The starting design was a 65-residue minibinder, built from four strands and a helix, directed against signal peptidase I from Paenibacillaceae. All structures and effects described here were predicted, and no binding measurements contributed.

Target sequence: MKQKNDAPLFIFVEQIIHKKGWIEIPAHGSSMYPLIREGNICRFHQVQHKKIRKGDVILFHSSSGELIAHRLHTFVQQQDKELYLCKGDSNLGMDEPISFKQILGVLYSIRKTRKDILMTDLRIALWSKAMVTLPFLSRGVNRYLSRKKAQATRGTAI

Starting design: EVDFEIELEVSPNGFYLLFIIYFEDGSKEEFEFYFEFSDSGGIKLVAKDQEEQLEKVVEILKKNQ

Modelled complex:
């Protein structure tokens, strides 16, 4: 009978955040483009129950055993438990719903090449709200990336 | 009380996480983990042999809460 996530990877990250207050993880892929790009270093802070808000980017442990950082779009009540629906900004569909026990942290800052971007910055907060409320933005980003990927495949055959 | 440091080294397909523990007697111990980037945009710990070392680190961290 499990009341907590027992996965060693989850506990490892949970303990680091608990003791240090944060963990930094390198970004890869384009699921959070353009906010988060490959090579960015993402800093996640401890999350408090009931303080997670729509628009937050949360670090979670998926059912496949991976750590994923995607944007929280909404909450779903299923019987007597609360589920979180997340999506990458460039993705068209939602991730599998997750429960609070899968959540490890909330994105605090993104280290870019020359500067750090805080999630509390007004422009970033507006982008976060826009991504949650305006689905055509994700469709636009997805289409741009698909076109760019197609161009790269034709132009760089090495 | 136990202090620790984390160092990251990014590679094309993943990254190394160097976990350095400083013990009260002045000694230190280092653990190196390799995480792979997945096609889904996540990260995963490569290999079952690293899980034992991960559990060892977790035990150390829990003891010094």
């Amino acid at each position: 009978m499990k009341q907590k996530n027992d996965a060693p990877l989850f506990i490892f990250v949970e303990q680091i955040i608990h003791k240090k207050g944060w963990i930094e993880i390198p970004a890869h892929g384009s699921s959070m483009y353009p906010l988060i790009r490959e090579g960015n270093i993402c800093r996640f802070h401890q999350v408090q129950h009931k303080k997670i808000r729509k628009g937050d980017v949360i670090l979670f442990h998926s059912s496949s055993g991976e750590l994923i950082a995607h944007r929280l779009h909404t909450f779903v009540q299923q019987q007597d438990k609360e589920l979180y629906l997340c999506k990458g900004d460039s993705n068209l569909g939602m991730d599998e719903p997750i429960s609070f026990k899968q959540i490890l942290g909330v994105l605090y800052s993104i280290r870019k090449t020359r500067k750090d971007i805080l999630m509390t910055d007004l422009r970033i907060a507006l982008w976060s709200k826009a991504m949650v409320t305006l689905p055509f933005l994700s469709r636009g980003v997805n289409r741009y990336l698909s076109r760019k990927k197609a161009q790269a495949t034709r132009g760089t055959a090495i | 009380e136990v202090d620790f440091e984390i160092e990251l080294e990014v590679s094309p397909n993943g990254f190394y996480l160097l976990f350095i523990i400083y013990f009260e007697d002045g000694s230190k111990e280092e653990f190196e983990f390799y995480f792979e980037f997945s096609d889904s945009g996540g990260i995963k710990l490569v290999a079952k042999d690293q899980e034992e070392q991960l559990e060892k680190v977790v035990e150390i961290l829990k003891k010094n809460q």

The binder's sheet and helix lay against a helical stretch of the target running from P8 to K20, with binder L17, F19, F33, F35, L54, V57 and V58 gathered around target F12. Binder L8, V10 and F15 covered target P26. Further along, binder I43 formed a backbone hydrogen bond with target strand residue L67, while binder S38 and S40 hydrogen-bonded to target E66. Each mutant was compared with the baseline, the best design up to that point.

## Mutant 1

The mutations were F to Y at position 15, F to L at 37, E to D at 51 and V to S at 57. There was reason to expect much weaker binding. No reliable pose emerged. The original side chains had met target I25 and P26, H28, P8 and F12, respectively; added polarity and shorter reach may both have hurt.

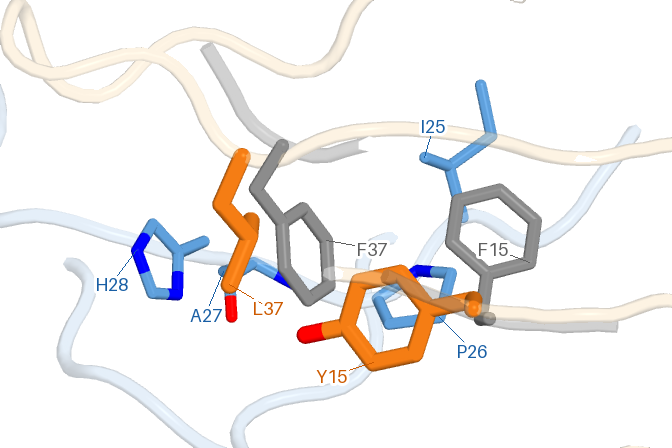
F to Y at 15 and F to L at 37, overlaid on the baseline pose near target I25, P26 and H28, with old side chains gray, new ones orange and target residues blue. Here and below, any dashes link polar atoms that lie close in one sampled model; the text follows the consensus of the predictions, so the two can differ.

## Mutant 2

With F to H at position 4, the complex was predicted to be less tight. In the first strand, phenylalanine had rested against target I16, K19 and K20, whereas histidine kept only K20. Binder L61 also lost its backbone hydrogen bond to target K19. The smaller, polar ring probably suited isoleucine and the lysines' carbon chains less well.

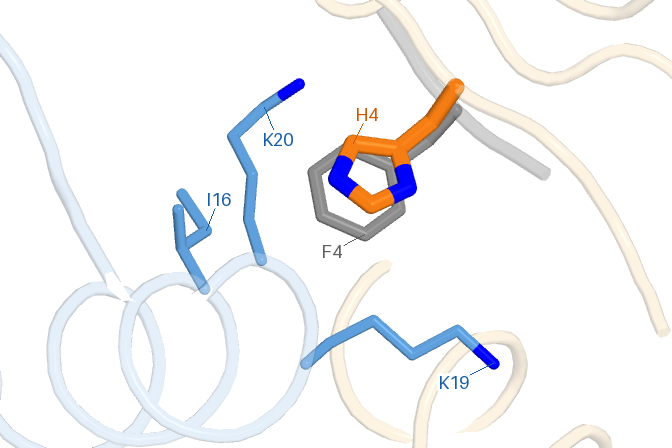
F to H at 4, with target I16, K19 and K20.

## Mutant 3

F to V at position 33 destabilized the modelled complex. This third-strand phenylalanine had touched target F12, but valine, probably too short, made no lasting target contact. Binder L8 shifted from target E24 to I41, and binder F37 gained target P26, evidently without compensating.

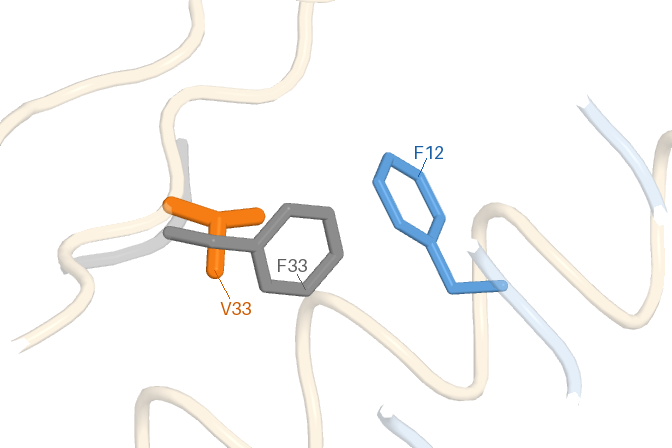
F to V at 33, with target F12.

## Mutant 4

With I to N at position 43, predicted binding worsened. The fourth-strand isoleucine had packed against target I25 and L67 and made a backbone hydrogen bond with L67. Asparagine lost that bond and merely grazed L67. Being polar and less inclined to form strands, it plausibly loosened the pairing.

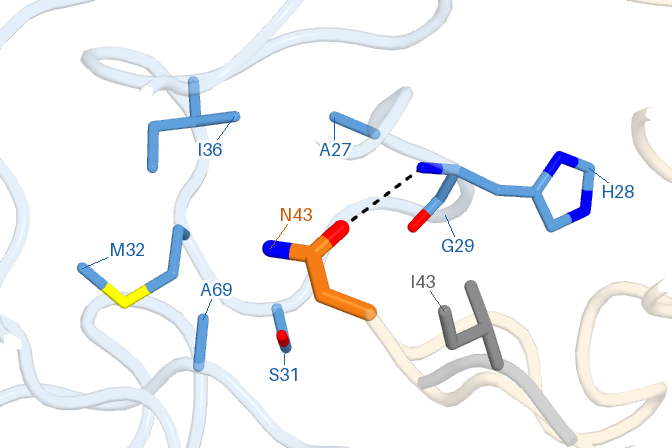
I to N at 43, with the old binder overlaid on the new pose near target A27, H28, S31 and M32.

## Mutant 5

Once K to E at position 62 was introduced, the binder was predicted to be about as tight as before. Both side chains lay against target Q15, suggesting that charge mattered little at this end of the binder's helix. The mutation was not retained.

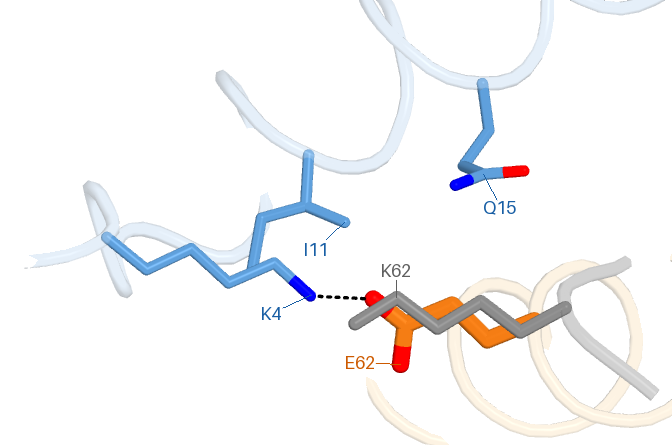
K to E at 62, with target K4, I11 and Q15.

## Mutant 6

This mutant combined F to W at position 4, L to F at 8, L to K at 54 and L to E at 61. Its predicted affinity came out far behind, with no dependable pose. Larger rings may have crowded target I16 and P26, while lysine put a charge where leucine had met target P8 and F12. These effects could not be separated.

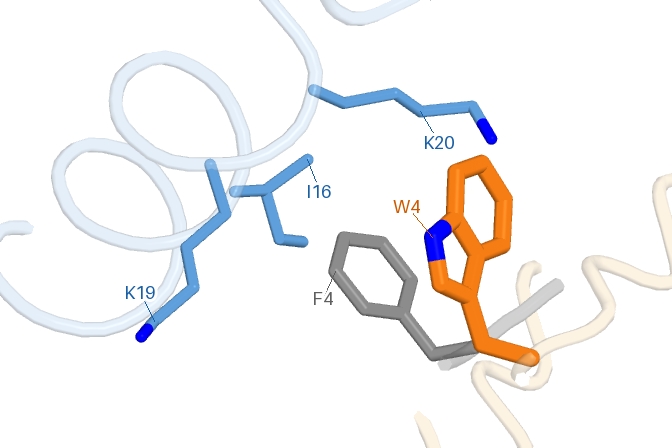
F to W at 4, overlaid on the baseline pose near target I16, K19 and K20.

## Mutant 7

For S to T at position 38, there was reason to expect stronger binding. Threonine kept serine's hydrogen bond to target E66 and added packing against it, presumably through its extra methyl group. Its branched side chain should also suit the third strand. Binder F37 gained contact with target P26, and binder L61 with target K19. This mutant became the baseline.

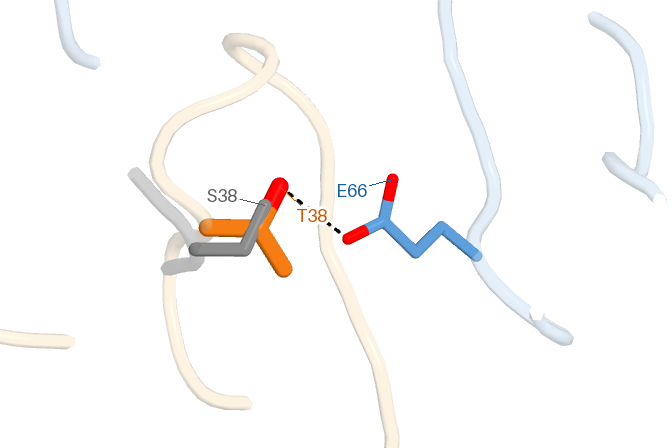
S to T at 38, with target E66.

## Mutant 8

With V to S at position 58, the modelled complex was about as tight as the baseline. Valine in the binder's helix had touched target I11 and F12; serine instead hydrogen-bonded to the backbone of F12. The new bond may have offset the lost packing. Valine was kept.

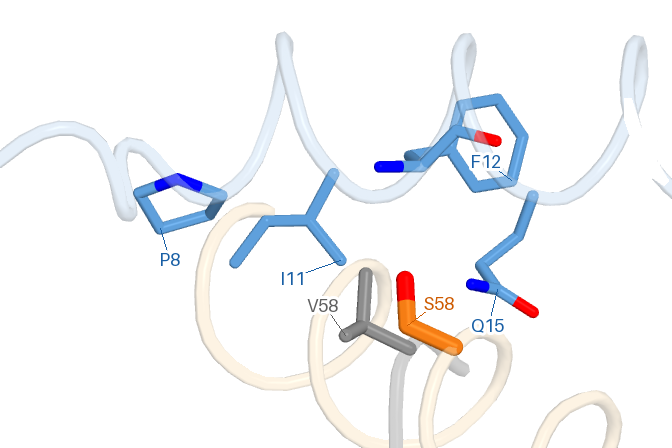
V to S at 58, with target P8, I11, F12 and Q15.

## Mutant 9

Together, E to S at position 1, F to L at 35, I to V at 43 and K to I at 62 stabilized the predicted complex. Position 1 remained without steady target contact, and L35 preserved the contact with target L9. V43 gave up target I25 but kept both packing and backbone bonding with L67. I62 settled against target Q15, which lysine had only brushed in the baseline.

Elsewhere, binder K44 gained a hydrogen bond to the backbone of target S64, and binder L61 reached target F12. No single mutation could be credited, and all four entered the baseline.

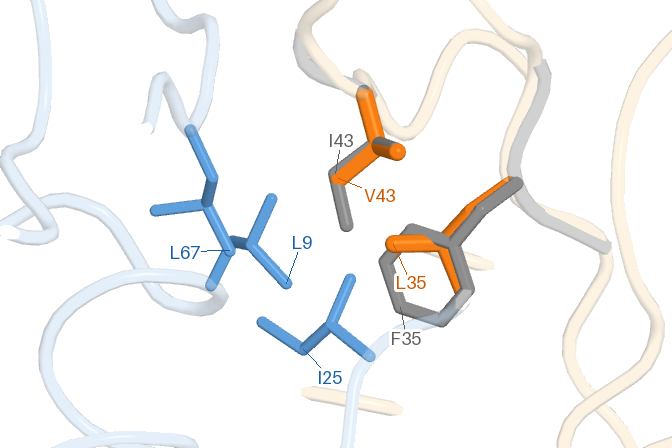
I to V at 43 and F to L at 35, with target L9, I25 and L67.

## Mutant 10

With F to W at position 15, L to V at 17, G to R at 41 and L to D at 54, predicted binding worsened sharply. No pose could be assigned with confidence. Aspartate replaced a leucine that had covered target P8, L9 and F12, where burying a charge would be costly, although the other mutations could also have contributed.

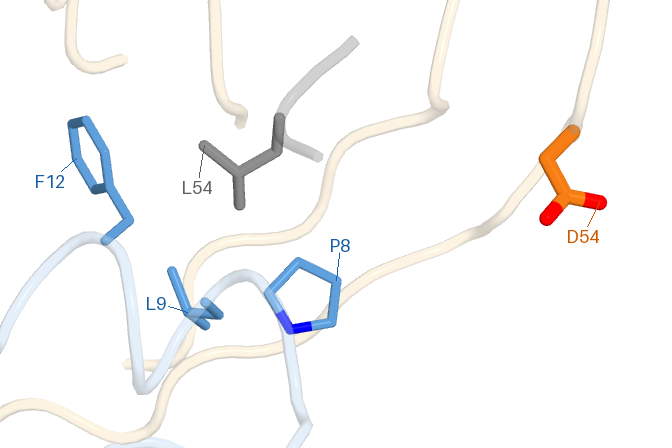
L to D at 54, overlaid on the baseline pose near target P8, L9 and F12.

## Mutant 11

Once L to E at position 17, G to S at 42, K to G at 44 and V to E at 58 were introduced, the binder was predicted to be far weaker. Its placement was uncertain. Two glutamates replaced nonpolar neighbours of target F12, and glycine removed a lysine that had engaged target S64 and E66; either change could have been damaging.

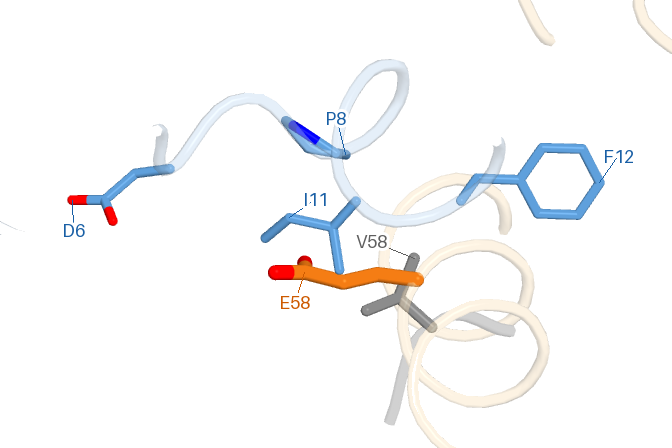
V to E at 58, overlaid on the baseline pose near target D6, P8, I11 and F12.

## Mutant 12

The mutations were V to I at position 10, L to I at 45, L to V at 54 and E to I at 55. Computed affinity fell far behind the baseline, and no convincing pose was found. The earlier contacts offered no clear explanation, though adjacent beta-branched residues at 54 and 55 may have strained the binder's helix beside target P8.

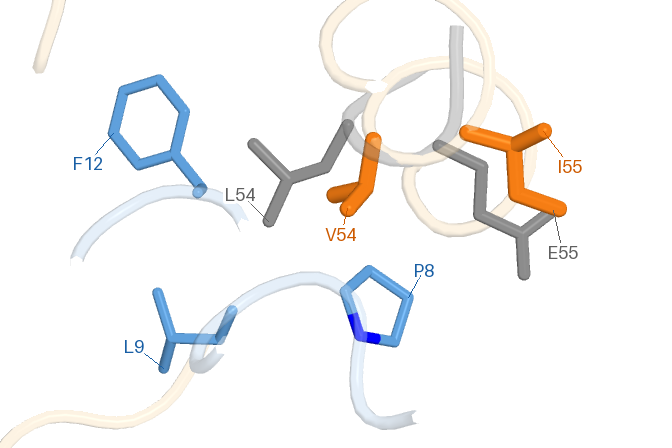
L to V at 54 and E to I at 55, overlaid on the baseline pose near target P8, L9 and F12.

## Mutant 13

Given F to R at position 4, F to M at 37, V to P at 43 and V to I at 58, there was reason to expect much weaker binding. The pose was unresolved. Proline lacks the backbone amide hydrogen and may have disrupted pairing with target L67, while arginine brought positive charge toward target K19 and K20.

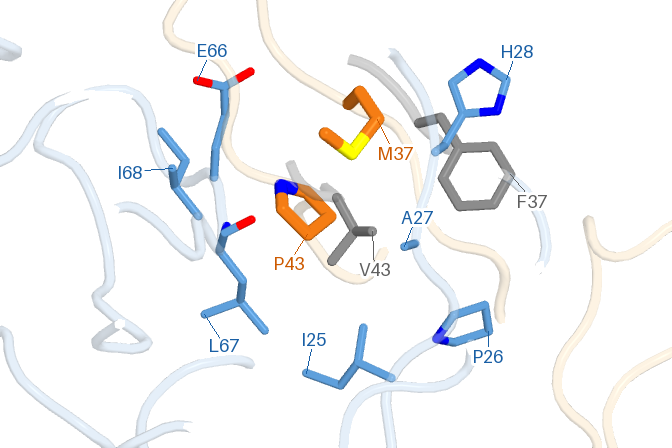
F to M at 37 and V to P at 43, overlaid on the baseline pose near target H28, E66 and L67.

## Mutant 14

With F to Y at position 4, L to A at 35, G to E at 42 and L to V at 54, the complex was predicted to be far less tight. No trustworthy pose remained. The shorter side chains at 35 and 54 may have uncovered target L9, and glutamate may have been too bulky beside target L67 and I68.

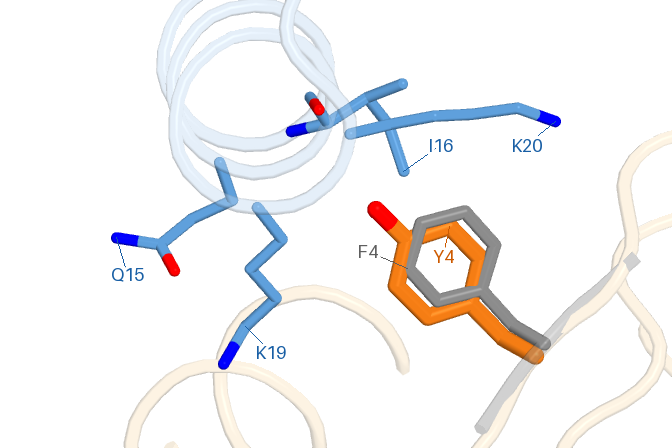
F to Y at 4, overlaid on the baseline pose near target Q15, I16, K19 and K20.

## Mutant 15

The combination of I to F at position 6, L to A at 17, K to R at 44 and E to K at 55 strongly destabilized the modelled complex. F6 kept target I16 and added F12 and I23, while K55 still met target P8. However, A17 lost target F12, and R44 gave up the hydrogen bond to target S64 and packing against E66. The losses apparently outweighed the larger ring's gains.

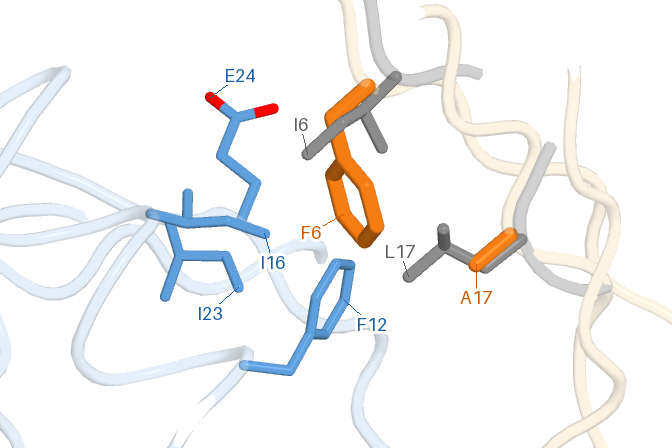
I to F at 6 and L to A at 17, with target F12, I16, I23 and E24.

## Mutant 16

With F to L at position 4, predicted binding worsened. Leucine kept target K19 and K20 but, like histidine, missed I16. Binder L61 lost its hydrogen bond to target K19 and its contact with F12, and binder K44 lost its bond to target S64. New contacts, including a backbone hydrogen bond from binder V2 to target K19, did not compensate. Hydrophobicity without phenylalanine's reach thus seemed insufficient.

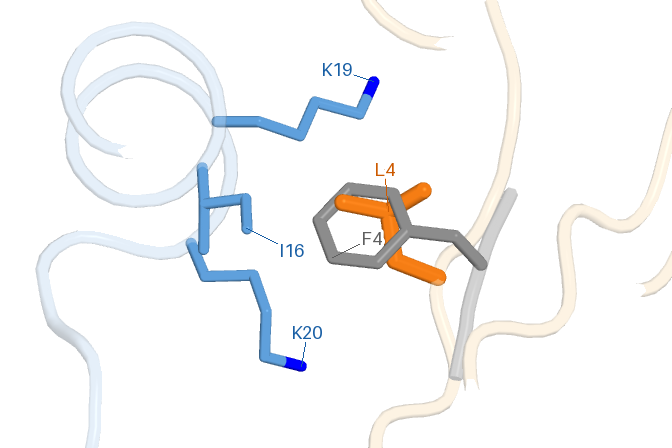
F to L at 4, with target I16, K19 and K20.

## Final design and target preferences

Mutant 9 was the best design overall, with a confidently modelled interface and stronger predicted binding than the start. It carried E to S at position 1, F to L at 35, S to T at 38, I to V at 43 and K to I at 62.

Final sequence: SVDFEIELEVSPNGFYLLFIIYFEDGSKEEFEFYLEFTDSGGVKLVAKDQEEQLEKVVEILIKNQ

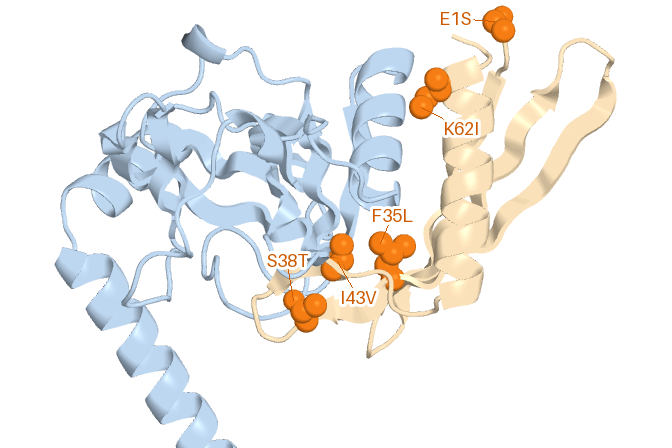
The final complex, with the target pale blue, the binder pale orange and side chains differing from the start as orange spheres.

The predictions favored nonpolar cover for the target's helical stretch: phenylalanine at binder position 4 to span target I16, K19 and K20, and phenylalanine over valine at 33 near target F12. At the target's strand, they favored threonine at 38 against E66 and a branched, nonpolar residue at 43 that preserved backbone pairing with L67. Positions 58 and 62 were more permissive, accepting serine and glutamate, respectively.

Histidine or leucine at 4 and asparagine at 43 were disfavored individually. Evidence from combined mutations, which was less certain, supported keeping leucine at 17 and 54, phenylalanine at 15 and lysine at 44, and avoiding charges around target F12 or proline in the pairing strand.